# Changing a minibinder against a DUF4783 domain-containing protein

The target is a DUF4783 domain-containing protein from Puia dinghuensis.

Target sequence: MVVLTVSFVLVSLRPPLYTVDEITNAIRVGNATELSRYLDSRVDISLPEKTDTYSKIQAEMIIRDFFATNGVQNFLIKHRSSNGGGTEFCVGVLQTRNGDYRTTLFVKQKGDRQLLQELRFQTQ

Starting binder: MNEDEEDDLEAIMFLEMLIAKIEARLRAARASPGPGAEEEVEELEELLGDVKTVLERARRRAQQ

Predicted complex (target, then binder):
Amino acid sequence: MVVLTVSFVLVSLRPPLYTVDEITNAIRVGNATELSRYLDSRVDISLPEKTDTYSKIQAEMIIRDFFATNGVQNFLIKHRSSNGGGTEFCVGVLQTRNGDYRTTLFVKQKGDRQLLQELRFQTQ
Amino acid sequence: MNEDEEDDLEAIMFLEMLIAKIEARLRAARASPGPGAEEEVEELEELLGDVKTVLERARRRAQQ
């Protein structure tokens, strides 16, 4: 009796923690420093009254001020799409002491990293 | 095509595909009116606008 042991590498589809999950968690708690880890060198930031492209350092400061000024309380995901290769689009609601903001974020694969390319906050 | 151009193209193609999916869902929702169809259409239209805005900016970044 020939016993062939098939070395079966079970591809466990244990989803890794994705960059979008880390980004949305940072947004949920209003942690601009943590969020800044995922910013690209140039990132589009849209606030209700202005939209521009910022350096990573500028974007962190702008986001920190926005979070502090509004008093972030929670973030609820409404829609999320991914291509499985690191590109993701997400829309949610940022709940703050000043009211809610519809929030759009876009994450692009860049080399072996996923980086936030766009973050928008809109009054509803 | 260099690595930056490949990354830009992938992002643009992803957003274009997402738009096509949302538009297909809109056609289906409009073709089958019923309870909840109006809300679904409104949500999909808003989502479509969000994706189109991001796509426009992705195209501009690819030109820089």

All structures and outcomes here are computed predictions, not experimental measurements.

## Trial 1: D8F, E10I, L47I

Q: In binder helix 1, D8 forms a salt bridge with target K108 and E10 hydrogen-bonds to target N83. In helix 2, L47 touches target H79. What happens when all three change?

A: Predicted affinity is much lower, so the starting binder remains the working design. F8 and I47 keep the same neighbors, while I10 only grazes the target. Losing two polar links may be the cost.

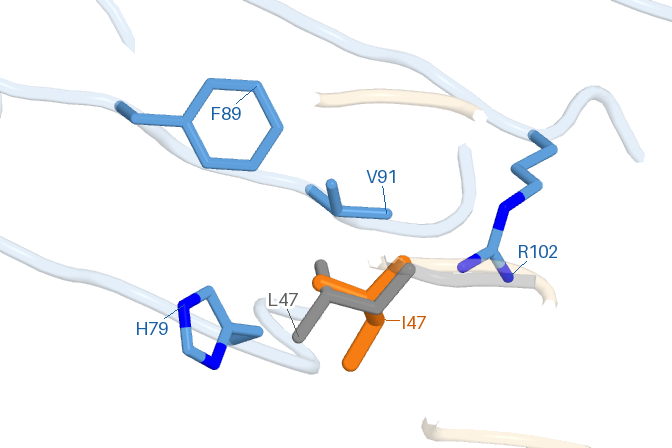
L47I near target H79, F89, V91 and R102, with the old side chain gray, the new one orange and target residues blue. Throughout, dashed lines are the polar contacts of just the one model drawn; the text follows the consensus of the predictions, so the two can differ.

## Trial 2: T53I

Q: Binder T53, in helix 2, rests against target R120. How does isoleucine fare?

A: The predicted effect is positive, and T53I joins the working design. The partner is unchanged, but a larger nonpolar side chain probably covers arginine's hydrocarbon stem better.

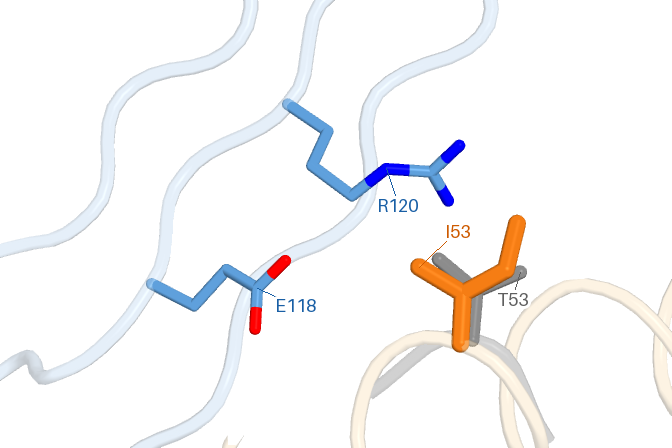
T53I near target E118 and R120.

## Trial 3: E10D, V54L

Q: E10 bonds to target N83, and V54, in helix 2, contacts target F89 and F106. What if the first shrinks and the second grows?

A: The calculation strongly disfavors the pair, and both are dropped. D10 has no lasting contact, presumably lacking the reach. L54 adds target E118, perhaps crowding that charged group.

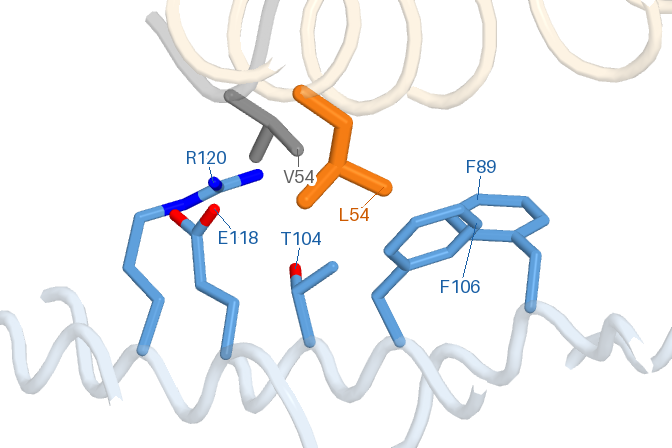
V54L near target F89, F106, E118 and R120.

## Trial 4: E10H, L18N, D50R

Q: E10 bonds to target N83, L18 in helix 1 touches target S81 and F89, and D50 in helix 2 pairs with target R102 and R120. What do these replacements do?

A: The modelled interaction gets much weaker, and the working design stands. H10 loses contact. N18 hydrogen-bonds to target S81, and R50 to target T104 and the T103 backbone. However, R50 puts positive charge beside target R102, and repulsion replacing two salt bridges plausibly outweighs those gains.

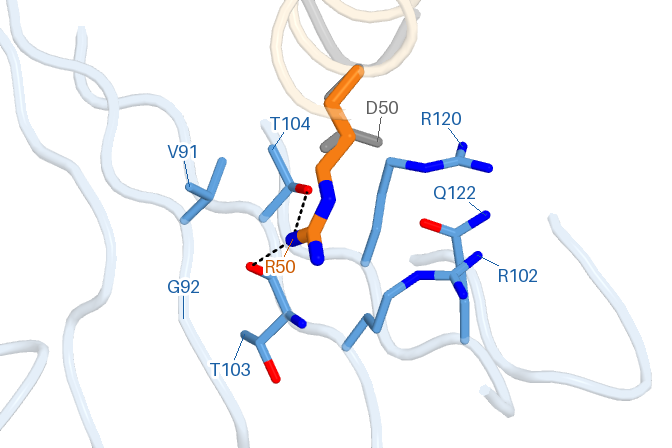
D50R near target V91, R102, T104 and R120.

## Trial 5: E46M, V54S

Q: In helix 2, E46 makes a salt bridge with target R102, while V54 meets target F89 and F106. How do methionine and serine compare?

A: This version is more likely to bind, by the model, and both changes carry forward. M46 lies against target R102 without a salt bridge. S54 gives up target F106 but hydrogen-bonds to target E118 and R120, suggesting that a small hydroxyl suits this polar edge. Either change could be responsible.

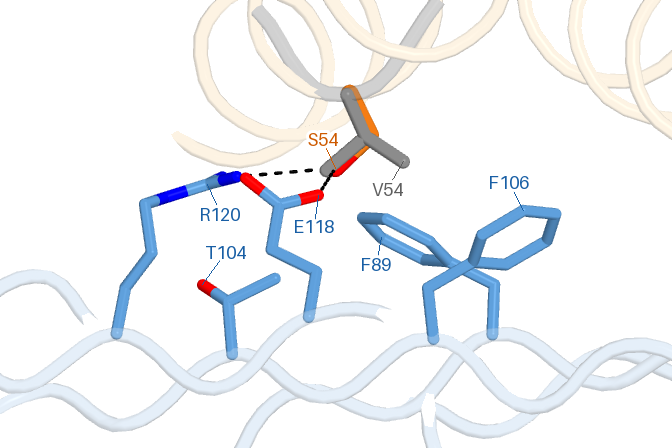
V54S near target F89, F106, E118 and R120.

## Trial 6: D7S, A58R

Q: D7, in helix 1, only brushes target residues K108 to G111, and A58, in helix 2, has no consistent partner. Does changing them matter?

A: Predicted affinity is about the same, and neither is kept. S7 makes only faint contact, while R58 reaches target F106 and hydrogen-bonds to target Q117. Binder E10 takes over the salt bridge to target K108 from D8, so gains and losses may cancel.

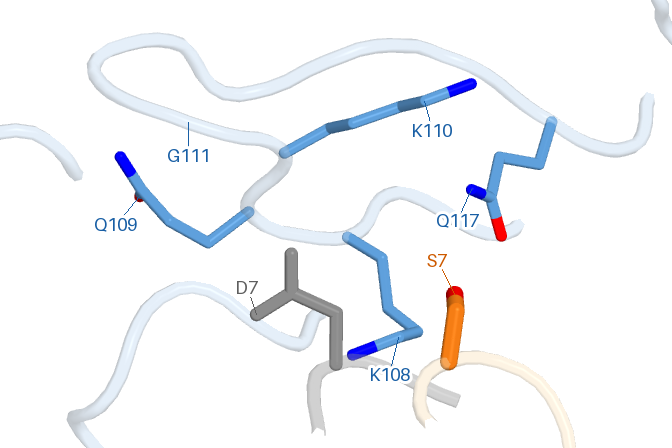
D7S near target K108, Q109, K110 and Q117.

## Trial 7: D7S, A11S, L18Y

Q: Along helix 1, D7 skims the target, A11 touches target F106 and K108, and L18 touches target S81 and F89. What follows from three hydroxyl-bearing replacements?

A: The calculation favors the set, which becomes the working design. S7 hydrogen-bonds to the target Q109 backbone, and binder E3 now engages target K110 and G111, although D8 loses its salt bridge. S11 keeps target F106, and Y18 retains leucine's partners. Better seating of the helix's start, or a ring against target F89, could explain the gain.

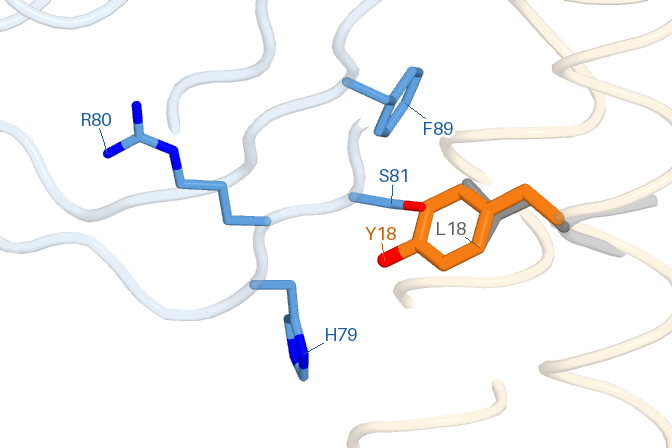
L18Y near target H79, S81 and F89.

## Trial 8: E3R, D4F, E43Q

Q: Early in helix 1, E3 contacts target K110 and G111, and D4 pairs with K110. In helix 2, E43 bridges target K78 and R102 and hydrogen-bonds to target H79. What if all three acids go?

A: The predicted effect is negative, so the acids stay. R3 and F4 lose touch with the target, and Q43 hardly reaches it. These basic patches appear to prefer negative partners.

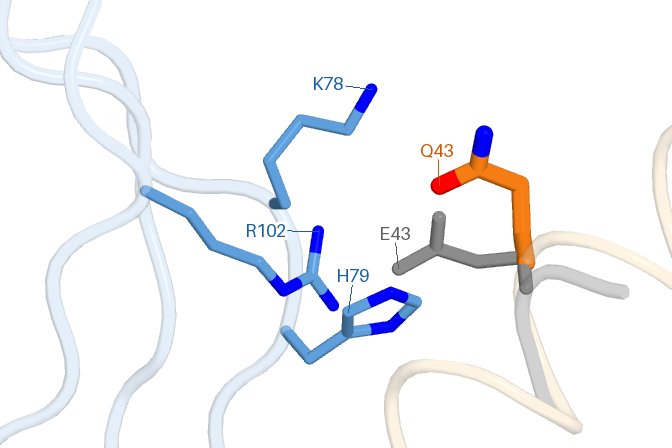
E43Q near target K78, H79 and R102.

## Trial 9: L47Q, I53Q, R61N

Q: Along helix 2, L47 touches target H79, I53 touches target R120, and R61 pairs with target D44 and contacts Q117. How do three amides fare?

A: Predicted affinity is lower, and they are discarded. Q47 stays beside target H79, Q53 adds a hydrogen bond to target Q122, and N61 forms one with target D44. These may not repay the lost salt bridge and nonpolar surface. Binder E3 also loses its contacts.

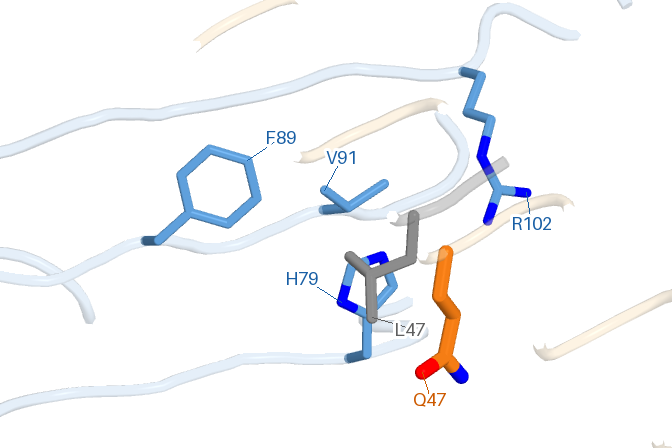
L47Q near target H79, F89, V91 and R102.

## Trial 10: L15A

Q: L15, in helix 1, sits against target F89 and F106. What does trimming it do?

A: The predicted effect is neutral, and the working design keeps leucine. A15 makes no lasting contact, but binder S54 now touches both rings, possibly compensating.

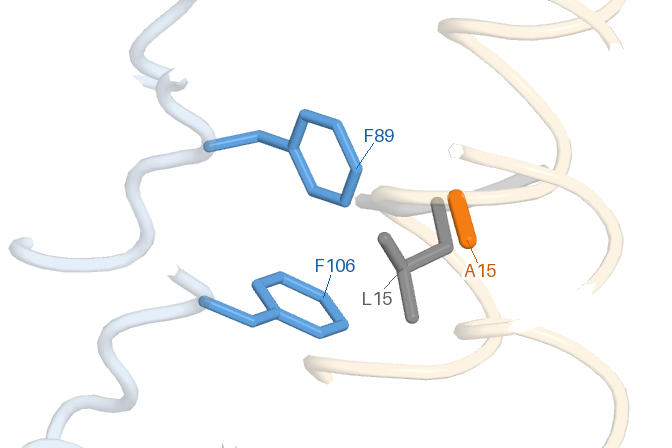
L15A near target F89 and F106.

## Trial 11: E3H, L47Q, R61Y

Q: E3 meets target K110 and G111, L47 meets target H79, and R61 forms a salt bridge with target D44. What comes of changing them together?

A: The modelled interaction gets weaker, so none is adopted. H3 disengages, and binder D4 and S7 lose target K110. Q47 keeps its neighbor, while Y61 hydrogen-bonds to target D44 without charge pairing. Looser attachment at both ends of the chain may be responsible.

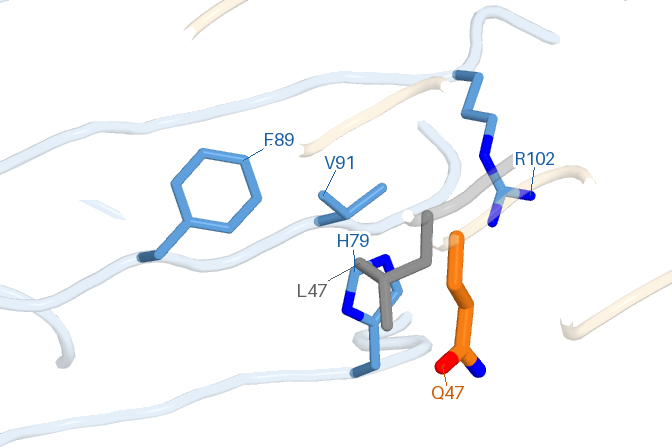
L47Q beside target H79, F89, V91 and R102.

## Trial 12: E3W, S11Y

Q: E3 contacts target K110 and G111, and S11 contacts target F106. How do large aromatics perform here?

A: The result is less likely to bind, by the model, and is set aside. Y11 adds target F89 and a hydrogen bond to target E118. Yet W3 finds no partner, and binder D4 and S7 again lose target K110, which may outweigh those additions.

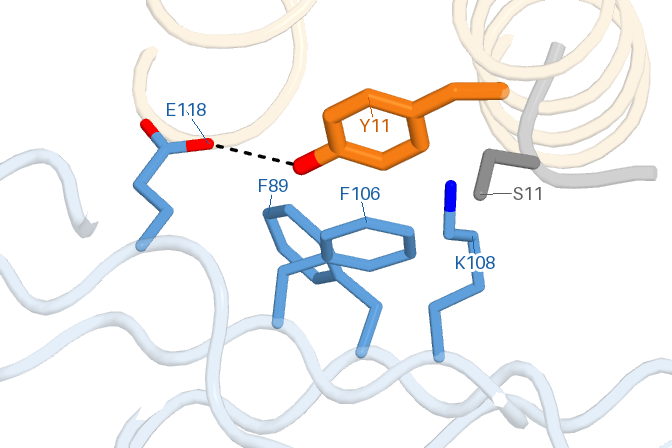
S11Y near target F89, F106, K108 and E118.

## Trial 13: S11D, F14L

Q: S11 touches target F106, while F14, in helix 1, spans target S81 to N83, T87 to F89, and F106. What do aspartate and leucine bring?

A: Predicted affinity is far lower, and the working design is unchanged. D11 gains a salt bridge with target K108, but L14 reaches only target T87. Losing the ring's broad footprint is the likeliest cause, though it is not tested alone.

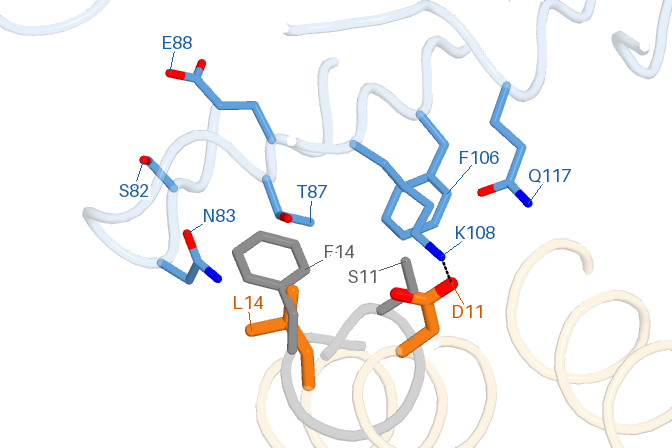
F14L and S11D near target N83, T87, F106 and K108.

## Trial 14: S7T, Y18F

Q: S7 bonds to the target Q109 backbone and touches K110, while Y18 lies against target S81 and F89. What does adding a methyl to one and removing a hydroxyl from the other do?

A: The calculation disfavors the pair, and neither is retained. T7 contacts target K108 instead, losing the backbone bond, perhaps because its branch fits poorly. F18 keeps the same partners, so contacts do not reveal what the hydroxyl contributes.

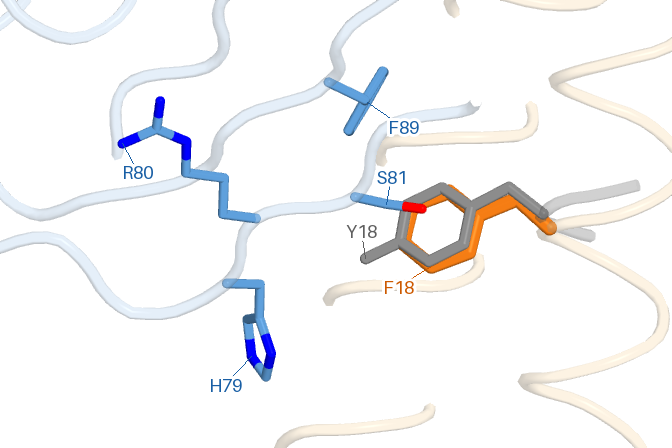
Y18F near target H79, S81 and F89.

## Trial 15: S11M, I53Y, S54Y

Q: S11 touches target F106, I53 touches target R120, and S54 hydrogen-bonds to target E118 and R120. What happens when all three grow?

A: The predicted effect is strongly negative, so the smaller residues remain. M11 adds target K108, and Y53 keeps target R120. Y54 touches target F89, F106 and E118 and bonds to T104, but forfeits both serine hydrogen bonds. Extra bulk may shift the binder, as its E3 also loses contact.

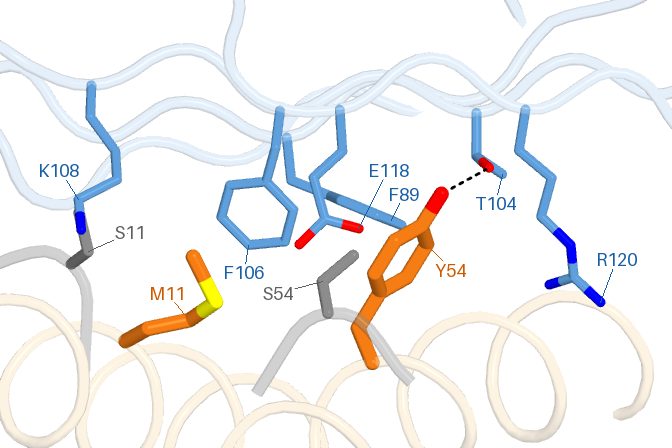
S54Y and S11M near target F89, T104, F106, K108 and E118.

## Trial 16: R57K

Q: R57, in helix 2, pairs with target E118, hydrogen-bonds to target S46 and sits near positively charged target R120. How does lysine compare?

A: The modelled interaction is essentially unchanged, and arginine stays. K57 keeps the salt bridge and exchanges the S46 bond for contact with target D44. Either positive side chain seems adequate.

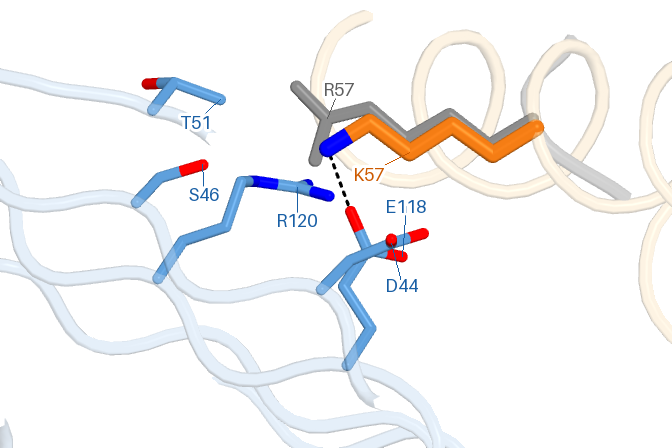
R57K near target D44, S46, E118 and R120.

## The final design

The best design comes from trial 7 and carries D7S, A11S, L18Y, E46M, T53I and V54S. Its predicted affinity is much higher than the starting binder's, and the model is confident in its interface.

Final binder: MNEDEESDLESIMFLEMYIAKIEARLRAARASPGPGAEEEVEELEMLLGDVKISLERARRRAQQ

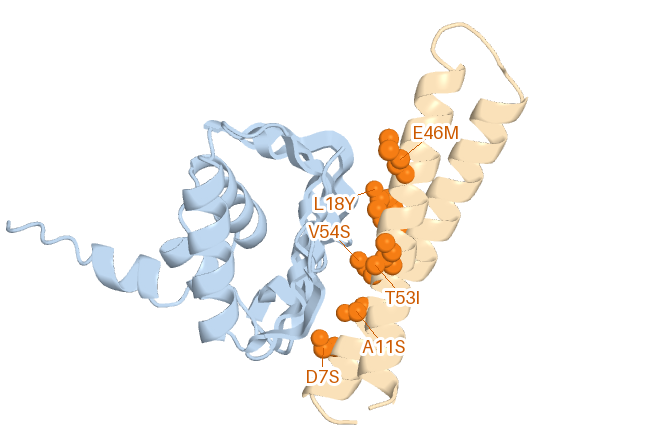
The final complex, with the target pale blue, the binder pale orange and changed side chains as orange spheres.

## What this target wants

The predictions favor an aromatic core facing the target's strands, with binder F14 spread across the patch around target F89 and F106, and Y18 alongside. Nonpolar I53 against target R120 is the only gain traced to a single change; other preferences are inferred mostly from combined changes.

Around that core, the model favors complementary charges: binder E3 and D4 near target K110, E43 and D50 near target R102, a positive residue at 57 for target E118, and R61 for target D44. Binder E10 supplies a hydrogen bond to target N83, and serines suit binder positions 7, 11 and 54. Position 46 accepts methionine, and position 15 tolerates alanine.

The calculations argue against shrinking binder F14, replacing E10, reversing the charge at 50, or adding bulk at 11 and 54. New contacts seldom help the prediction when they come at the expense of established ones.